A binder for this site has to cover exposed nonpolar side chains, including phenylalanine, leucine, isoleucine and proline, while also satisfying the acidic and hydrogen-bonding groups scattered among them. The target is a HEAT repeat domain-containing protein from Pseudomonadota, and the binder is a 66-residue helical minibinder that meets it with helices 2 and 3.

Target sequence: MKLSALRVKARRNTLEVEHILTAAKARLPGLRDELNRLSDECSWSRSPYLPDGTHVVPLAKWAEIAGAYAEEGIDALGVLADDPENVAYVIGLLEELQSHAAVNALMDFFSAVMQRPELAPETAWRLTSAYNLLLSFKDGVVATDEQATAVRTFLMRLLPLATTEHQTCLLFCALRGVGDASSLDFLVSHRDLAPPNETIRMTAMRAIRQRLRNTR

Starting binder: GIVEAMEAQLRRLEKDIDHFERLPPSREIQRKASKHLEELYQMVKENPDLREAGEELIERAAKLLA

The two are predicted to dock like this:
């Protein structure tokens, strides 16, 4: 994914970002490849697109967050997540780690939002995207029963707050990884969707049916 | 202008989706397709003039997640 408009925004920030990354890599030379990978994986793949002004994520912040993780492990991300300005970056880094520890960290750090998503809807939808990216793909993390139950329960709480086709799509995508028989009943009853969401609905139903068959 | 930038963005996303469709399924391809899907939804929401082209790409990206 490369876009001329996004490149113009990135170029305006490039000299500052490159100086900050160079300084971080000089202080933490053993983390250079990891910081580059996380910067590419976390920042540019979720890069803002015009016009709704989604985040232009400064690589300096990614370097700080990734550096803390590399030095102190996942627990450092929990402390950083107490600052609302870091929340999206912490979630973004965890979604790029393909491990049960990353899933457990999301569940732990954001348990209050998962229990009451109406308190922080933007964070709740960001978490849904992260759980989709961690749990819903071939060769990704296969959710444990505890993880699947916690995430599925959260998605069902979030469901009444879905007001857009995008939010509906994201819920269906995430259910591919954690949905169960009751999720199937819900998906079967939610017809009358635009073709993109109908495709995702059918895909989620198939993934859940296959998982249920495989666990018999 | 903004419209020209958004149209260029759509062309880039289309090229990526074309590329993903020619590769074997993998976690990386599906993760990238899912990120493109989210981006396309936001573009269409903010720019109704792009709806027809954007919705076609959304459907193609959604099929990559199968």
């Amino acid at each position: 994914m490369k876009l001329s408009a996004l490149r113009v925004k990135a170029r305006r920030n490039t000299l500052e970002v490159e100086h900050i990354l160079t300084a971080a890599k000089a202080r933490l030379p053993g983390l250079r490849d990891e910081l580059n990978r996380l910067s590419d994986e976390c920042s540019w793949s979720r890069s803002p697109y015009l016009p709704d002004g989604t985040h232009v994520v400064p690589l300096a912040k990614w370097a700080e967050i990734a550096g803390a993780y590399a030095e102190e492990g996942i627990d450092a991300l929990g402390v950083l997540a107490d600052d609302p300005e870091n929340v999206a970056y912490v979630i973004g880094l965890l979604e790029e780690l393909q491990s049960h520890a990353a899933v457990n960290a999301l569940m732990d750090f954001f348990s209050a939002v998962m229990q009451r998503p109406e308190l922080a809807p933007e964070t709740a939808w960001r978490l849904t995207s992260a759980y989709n990216l961690l749990l819903s793909f071939k060769d990704g993390v296969v959710a444990t029963d505890e993880q699947a139950t916690a995430v599925r329960t959260f998605l069902m709480r979030l469901l009444p707050l879905a007001t857009t086709e995008h939010q509906t799509c994201l819920l269906f995508c995430a259910l591919r990884g954690v949905g169960d028989a009751s999720s199937l009943d819900f998906l079967v009853s939610h017809r009358d969707l635009a073709p993109p969401n109908e495709t995702i609905r059918m895909t989620a139903m198939r993934a859940i049916r296959q998982r249920l068959r495989n666990t018999r | 202008g903004i419209v020209e930038a958004m149209e260029a963005q759509l062309r880039r996303l289309e090229k990526d989706i074309d590329h993903f469709e020619r590769l074997p399924p993998s976690r990386e391809i599906q993760r990238k397709a899912s990120k493109h899907l989210e981006e396309l939804y936001q573009m269409v929401k903010e720019n109704p003039d792009l709806r027809e082209a954007g919705e076609e790409l959304i459907e193609r990206a959604a099929k990559l997640l199968a």

All the structures and outcomes here are computed from models of the interface, and none is measured. Each round is compared with the working design, meaning the best variant so far.

## Round 1: S34->T

S34->T, in binder helix 2, lowers predicted affinity. The serine hydrogen-bonds to target N132. Threonine keeps the hydroxyl, but its extra methyl may crowd that bond, and beta-branched residues suit helices poorly. The variant cannot be placed reliably on the target, so this is inference. S34 stays.

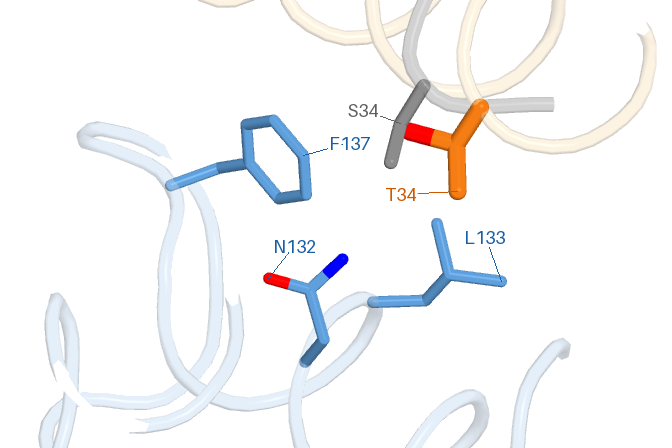
S34->T beside target N132, L133 and F137, with the old side chain gray, the new one orange and target residues blue. The close-ups each come from a single predicted structure, whose polar contacts are dashed; the description keeps to bonds found in a majority of the models.

## Round 2: R31->K and E38->V

With R31->K and E38->V, both in helix 2, predicted affinity is much lower. Binder R31 forms a salt bridge with target E96 and lies against L133 and F137, while binder E38 hydrogen-bonds to target S129 and touches L170. The new contacts are uncertain. Lysine keeps the charge without arginine's flat guanidinium, and a valine side chain cannot hydrogen-bond, so either could be responsible. Both are dropped.

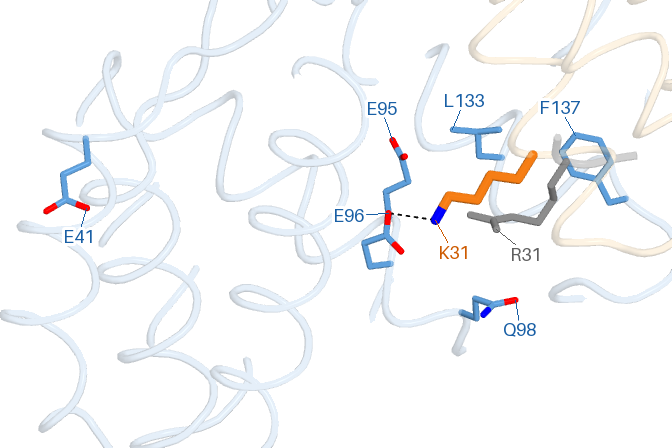
R31->K near target E96, Q98, L133 and F137.

## Round 3: R12->F and R31->N

Pairing R12->F with R31->N also sends predicted affinity far lower, and neither is kept. Binder R12, in helix 1, has no consistent target partner. Asparagine at 31 is neutral and probably too short to span target E96, L133 and F137, but the variant has no dependable binding geometry, and the two effects cannot be separated.

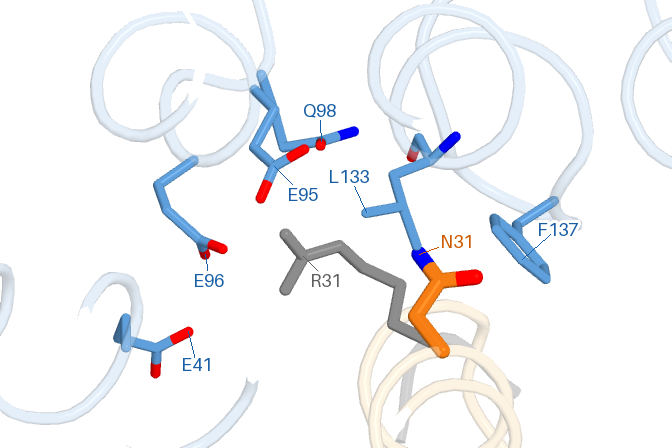
R31->N overlaid on the earlier pose, with target E96, L133 and F137.

## Round 4: M6->V and D16->L

The helix 1 substitutions M6->V and D16->L give lower predicted affinity and are set aside. Neither original residue touches the target consistently, and the variant's placement is unclear, so contacts do not explain the loss.

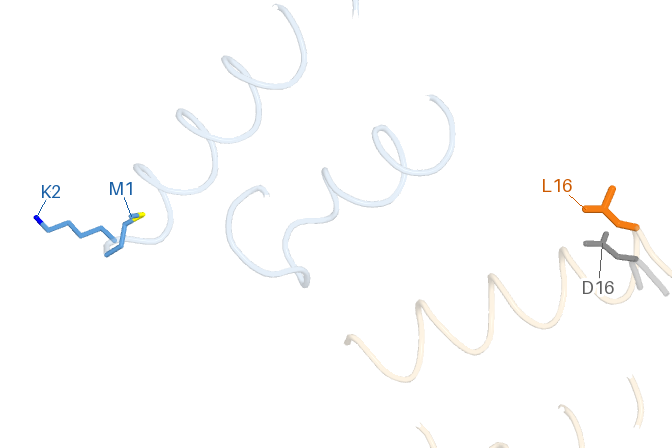
D16->L with target M1 and K2.

## Round 5: A62->R

A62->R, in helix 3, reduces predicted affinity. The alanine's methyl rests against target T199 and I200. The model gives no reliable position for arginine, but a long, charged side chain plausibly fits badly where the helix comes this close to a partly nonpolar surface. Alanine remains.

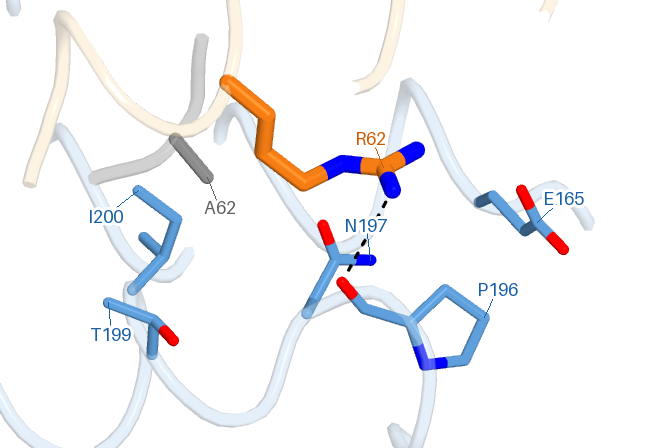
A62->R near target P196, T199 and I200.

## Round 6: R31->T and I58->F

Predicted affinity falls steeply with R31->T and I58->F, so neither carries forward. Threonine cannot reproduce the arginine's salt bridge to target E96. In helix 3, binder I58 sits against target P196, where a rigid phenyl ring may be too bulky. The modelled complex is too uncertain to confirm either explanation.

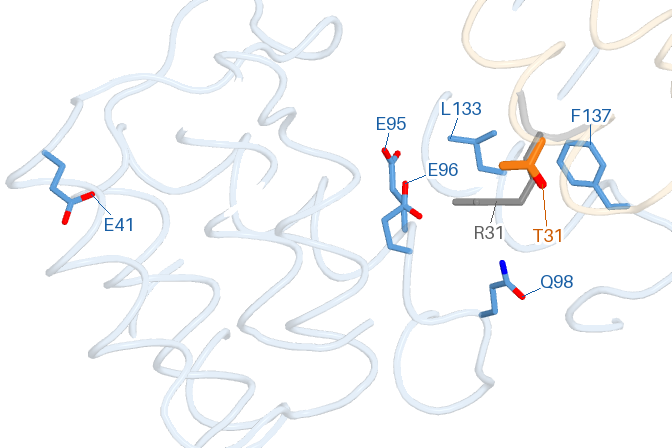
R31->T among target E96, Q98, L133 and F137.

## Round 7: E38->T and Y41->S

Together, E38->T and Y41->S lower predicted affinity and are discarded. Binder Y41, in helix 2, lies across target E165, H166 and C169 and hydrogen-bonds to N197. Serine probably cannot cover that surface, and threonine at 38 may fall short of target S129. Where they actually sit is unresolved.

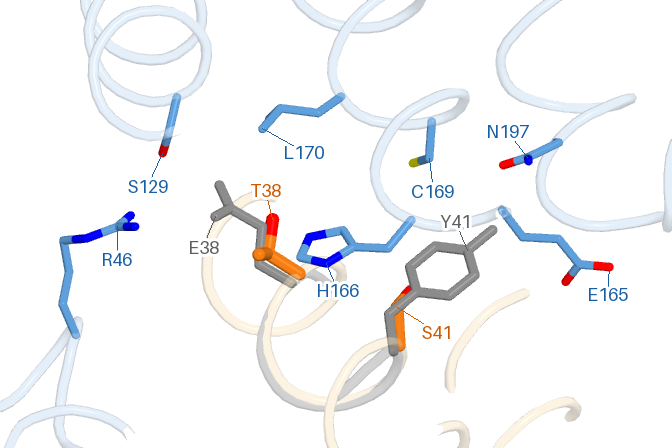
E38->T and Y41->S superimposed on the earlier pose, with target S129, E165, H166, C169 and N197.

## Round 8: R12->H

R12->H alone makes predicted affinity much lower. Contacts offer no explanation, since binder R12 has no steady partner and the variant has no trustworthy pose. The arginine, which is retained, may support the binder's own fold. This sensitivity also cautions against blaming round 3 entirely on position 31.

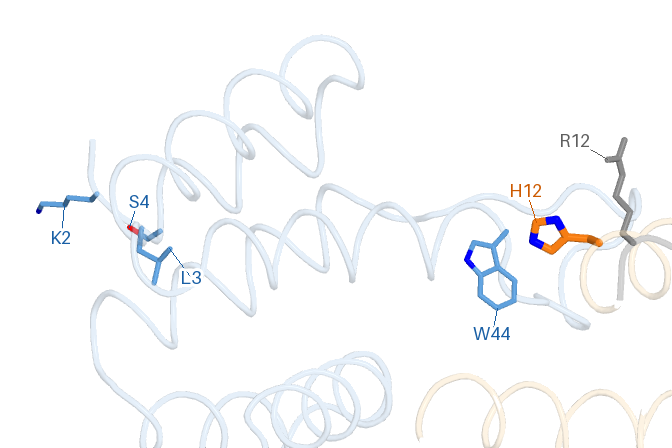
R12->H with target K2, L3, S4 and W44.

## Round 9: M6->V

On its own, M6->V gives far lower predicted affinity, so methionine stays. There is no lasting target contact to lose here, and the shorter, branched valine may instead disturb the helical bundle. The drop is larger than in round 4, suggesting that D16->L softens it, although neither variant docks convincingly.

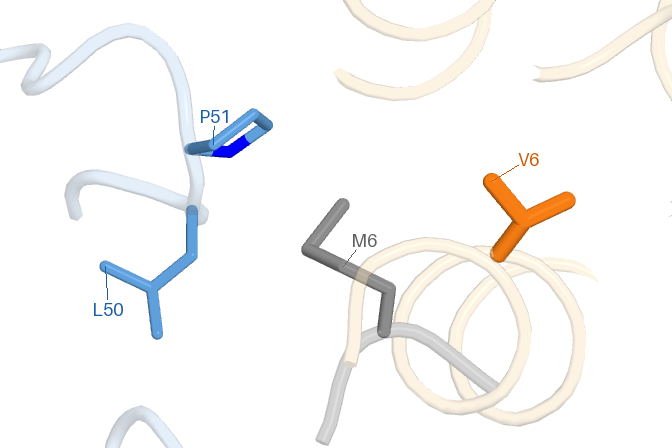
M6->V laid onto the earlier pose, with target L50 and P51.

## Round 10: Q30->V and Y41->Q

Combining Q30->V and Y41->Q in helix 2 lowers predicted affinity sharply, leaving the working design unchanged. Binder Q30 leans on target F137, which valine may not reach. Glutamine at 41, like serine earlier, lacks the ring that covers target H166 and C169. The new contacts cannot be read with confidence, and neither substitution is tested alone.

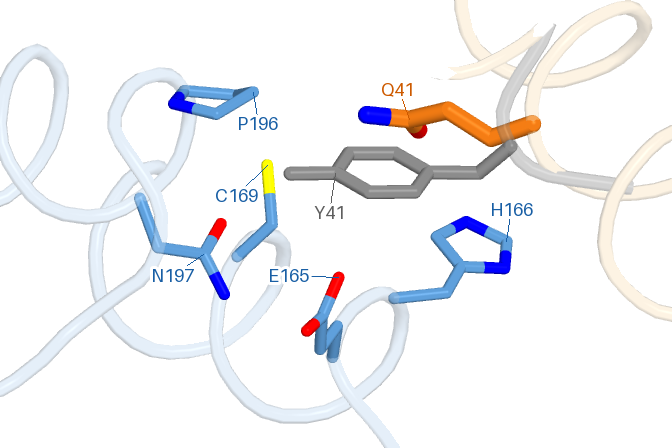
Y41->Q overlaid on the earlier pose, beside target E165, H166, C169 and N197.

## Round 11: L37->M

L37->M, in helix 2, raises predicted affinity and enters the working design. Leucine touches target C169, whereas methionine meets target I200. Its unbranched, flexible side chain probably reaches this nonpolar surface more easily, so even a conservative substitution can change partners.

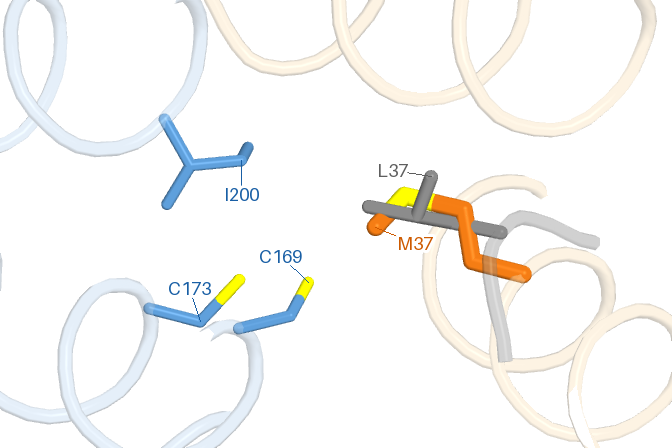
L37->M with target C169, C173 and I200.

## Round 12: I58->L

With I58->L, predicted affinity is much lower, and isoleucine is kept. Binder I58 rests on target P196, while the leucine variant has no well-defined placement. The two residues are isomers of similar hydrophobicity, which points to shape as the likely requirement.

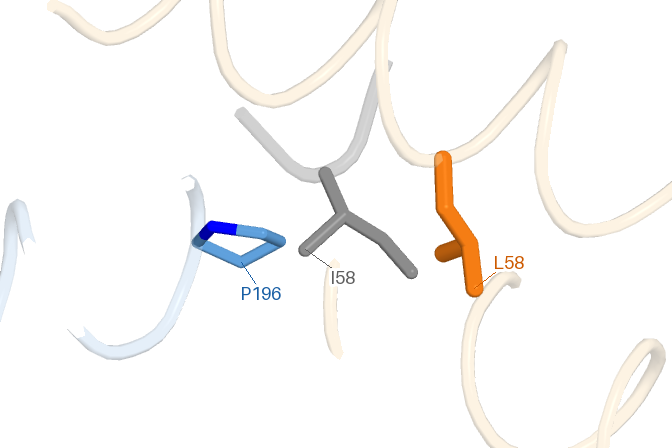
I58->L superimposed on the earlier pose, next to target P196.

## Round 13: E38->D and E55->K

E38->D and E55->K yield higher predicted affinity, and both join M37 in the working design. The shorter D38 keeps the hydrogen bond to target S129 and adds one to H166, giving up contact with L170. In helix 3, binder E55 sits near the like-charged target E165, and K55 turns that repulsion into a salt bridge. Elsewhere, binder E59 loses contact with target P195. Both substitutions look chemically helpful, but their shares of the gain are unknown.

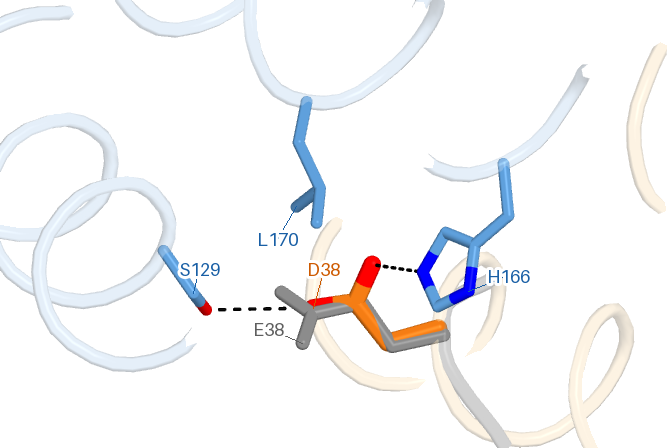
E38->D beside target S129, H166 and L170.

## Round 14: R27->E and R51->Y

Predicted affinity is higher with R27->E and R51->Y, and both carry forward. In helix 2, R27 hydrogen-bonds to target Q98 and lies along the F137, K138 and D139 loop. E27 stays on that loop and bonds to the K138 backbone instead, despite the nearby negative charge of D139. In helix 3, R51 only grazes target E165, and Y51 has no regular partner.

Other contacts change too. Binder R31 gains a salt bridge to target D139, and binder K55 settles against target P196. On the other hand, binder R12 approaches the like-charged target R37, and binder L65 loses its backbone hydrogen bond to target R176. The net gain may reflect this wider adjustment and cannot be assigned to one substitution.

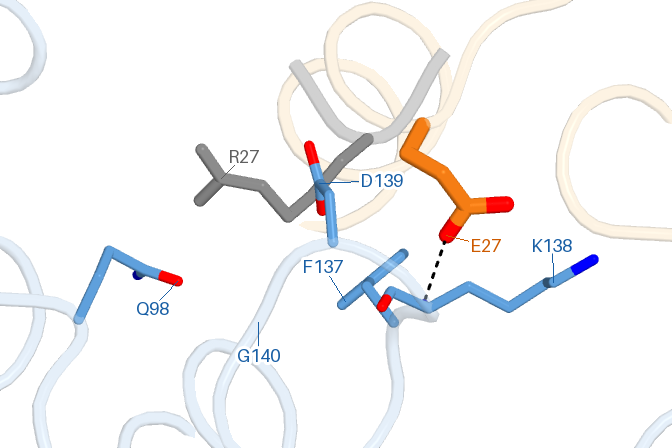
R27->E with target Q98, F137, K138 and D139.

## Round 15: A62->L and K63->Q

The helix 3 pair A62->L and K63->Q leaves predicted affinity far lower and is not adopted. Binder K63 only brushes target T199, while A62 sits against T199 and I200. No reliable pose emerges, but crowding at 62 would fit both this result and the arginine in round 5. A contribution from Q63 remains possible.

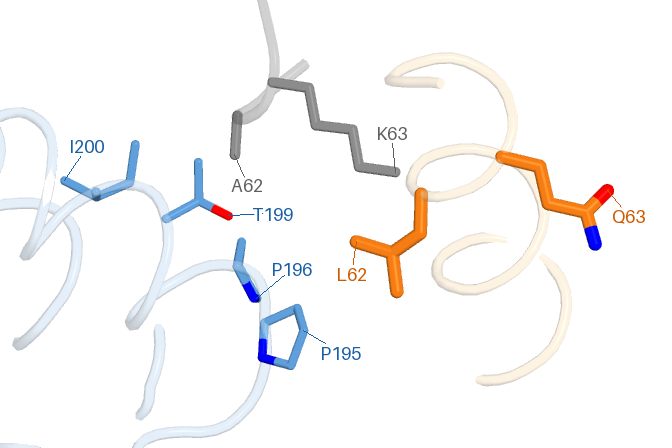
A62->L and K63->Q laid onto the earlier pose, with target P195, P196, T199 and I200.

## Round 16: E27->R and D38->E

E27->R and D38->E restore two starting residues, and predicted affinity is much lower, so neither is kept. The binder shifts on the target. Position 27 leaves the target's F137 loop and ends up near the like-charged R126, while position 38 loses its bonds to target S129 and H166 without finding a steady replacement. Binder R31 and K55 also part from target D139 and P196, respectively. Since R27 and E38 both sit in the starting interface, their effect apparently depends on the surrounding sequence.

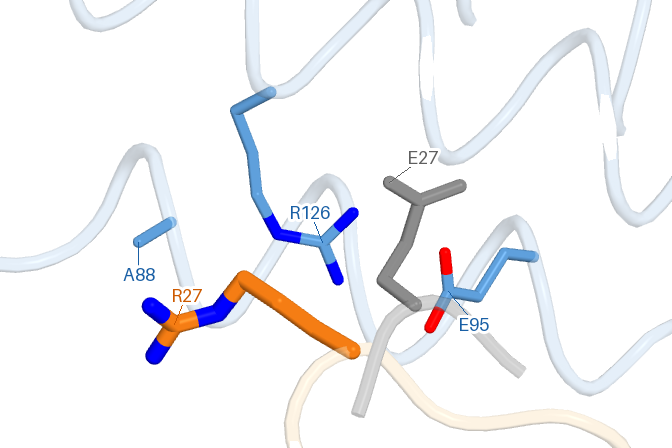
E27->R with the old binder laid onto the new pose, near target A88, E95 and R126.

## The overall best design

The best variant is that of round 14, carrying R27->E, L37->M, E38->D, R51->Y and E55->K. Its predicted affinity is much higher than the starting binder's, and its interface is modelled with confidence.

Final binder: GIVEAMEAQLRRLEKDIDHFERLPPSEEIQRKASKHMDELYQMVKENPDLYEAGKELIERAAKLLA

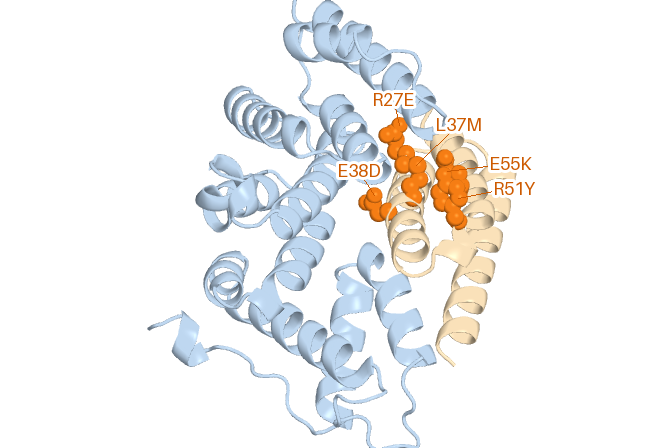
The final complex, with the target pale blue, the binder pale orange and side chains that differ from the start as orange spheres.

## What this target wants

On binder helix 2, the predictions favor long polar side chains that cover nonpolar surface while leaving their tips free to bond. E27, Q30 and R31 surround target F137, with R31 bridging to target D139, and binder K35 lies on target L133 and pairs with E96. They also favor a small serine at 34 for target N132, a flexible methionine at 37 for target I200, a short acid at 38 for target S129 and H166, and an aromatic ring at 41 over target H166 and C169.

On helix 3, the preferred pattern is a positive charge at 55 facing target E165, isoleucine at 58 and glutamate at 59 against target P196, alanine at 62 against target T199 and I200, and leucine at 65 on target F137.

The predictions argue against bulk at binder position 62, threonine at 34 and a different shape at 58. Replacing R31 or Y41 also looks costly, though that evidence comes only from paired substitutions. M6 and R12 are best left alone, even though their target contacts do not explain why they matter.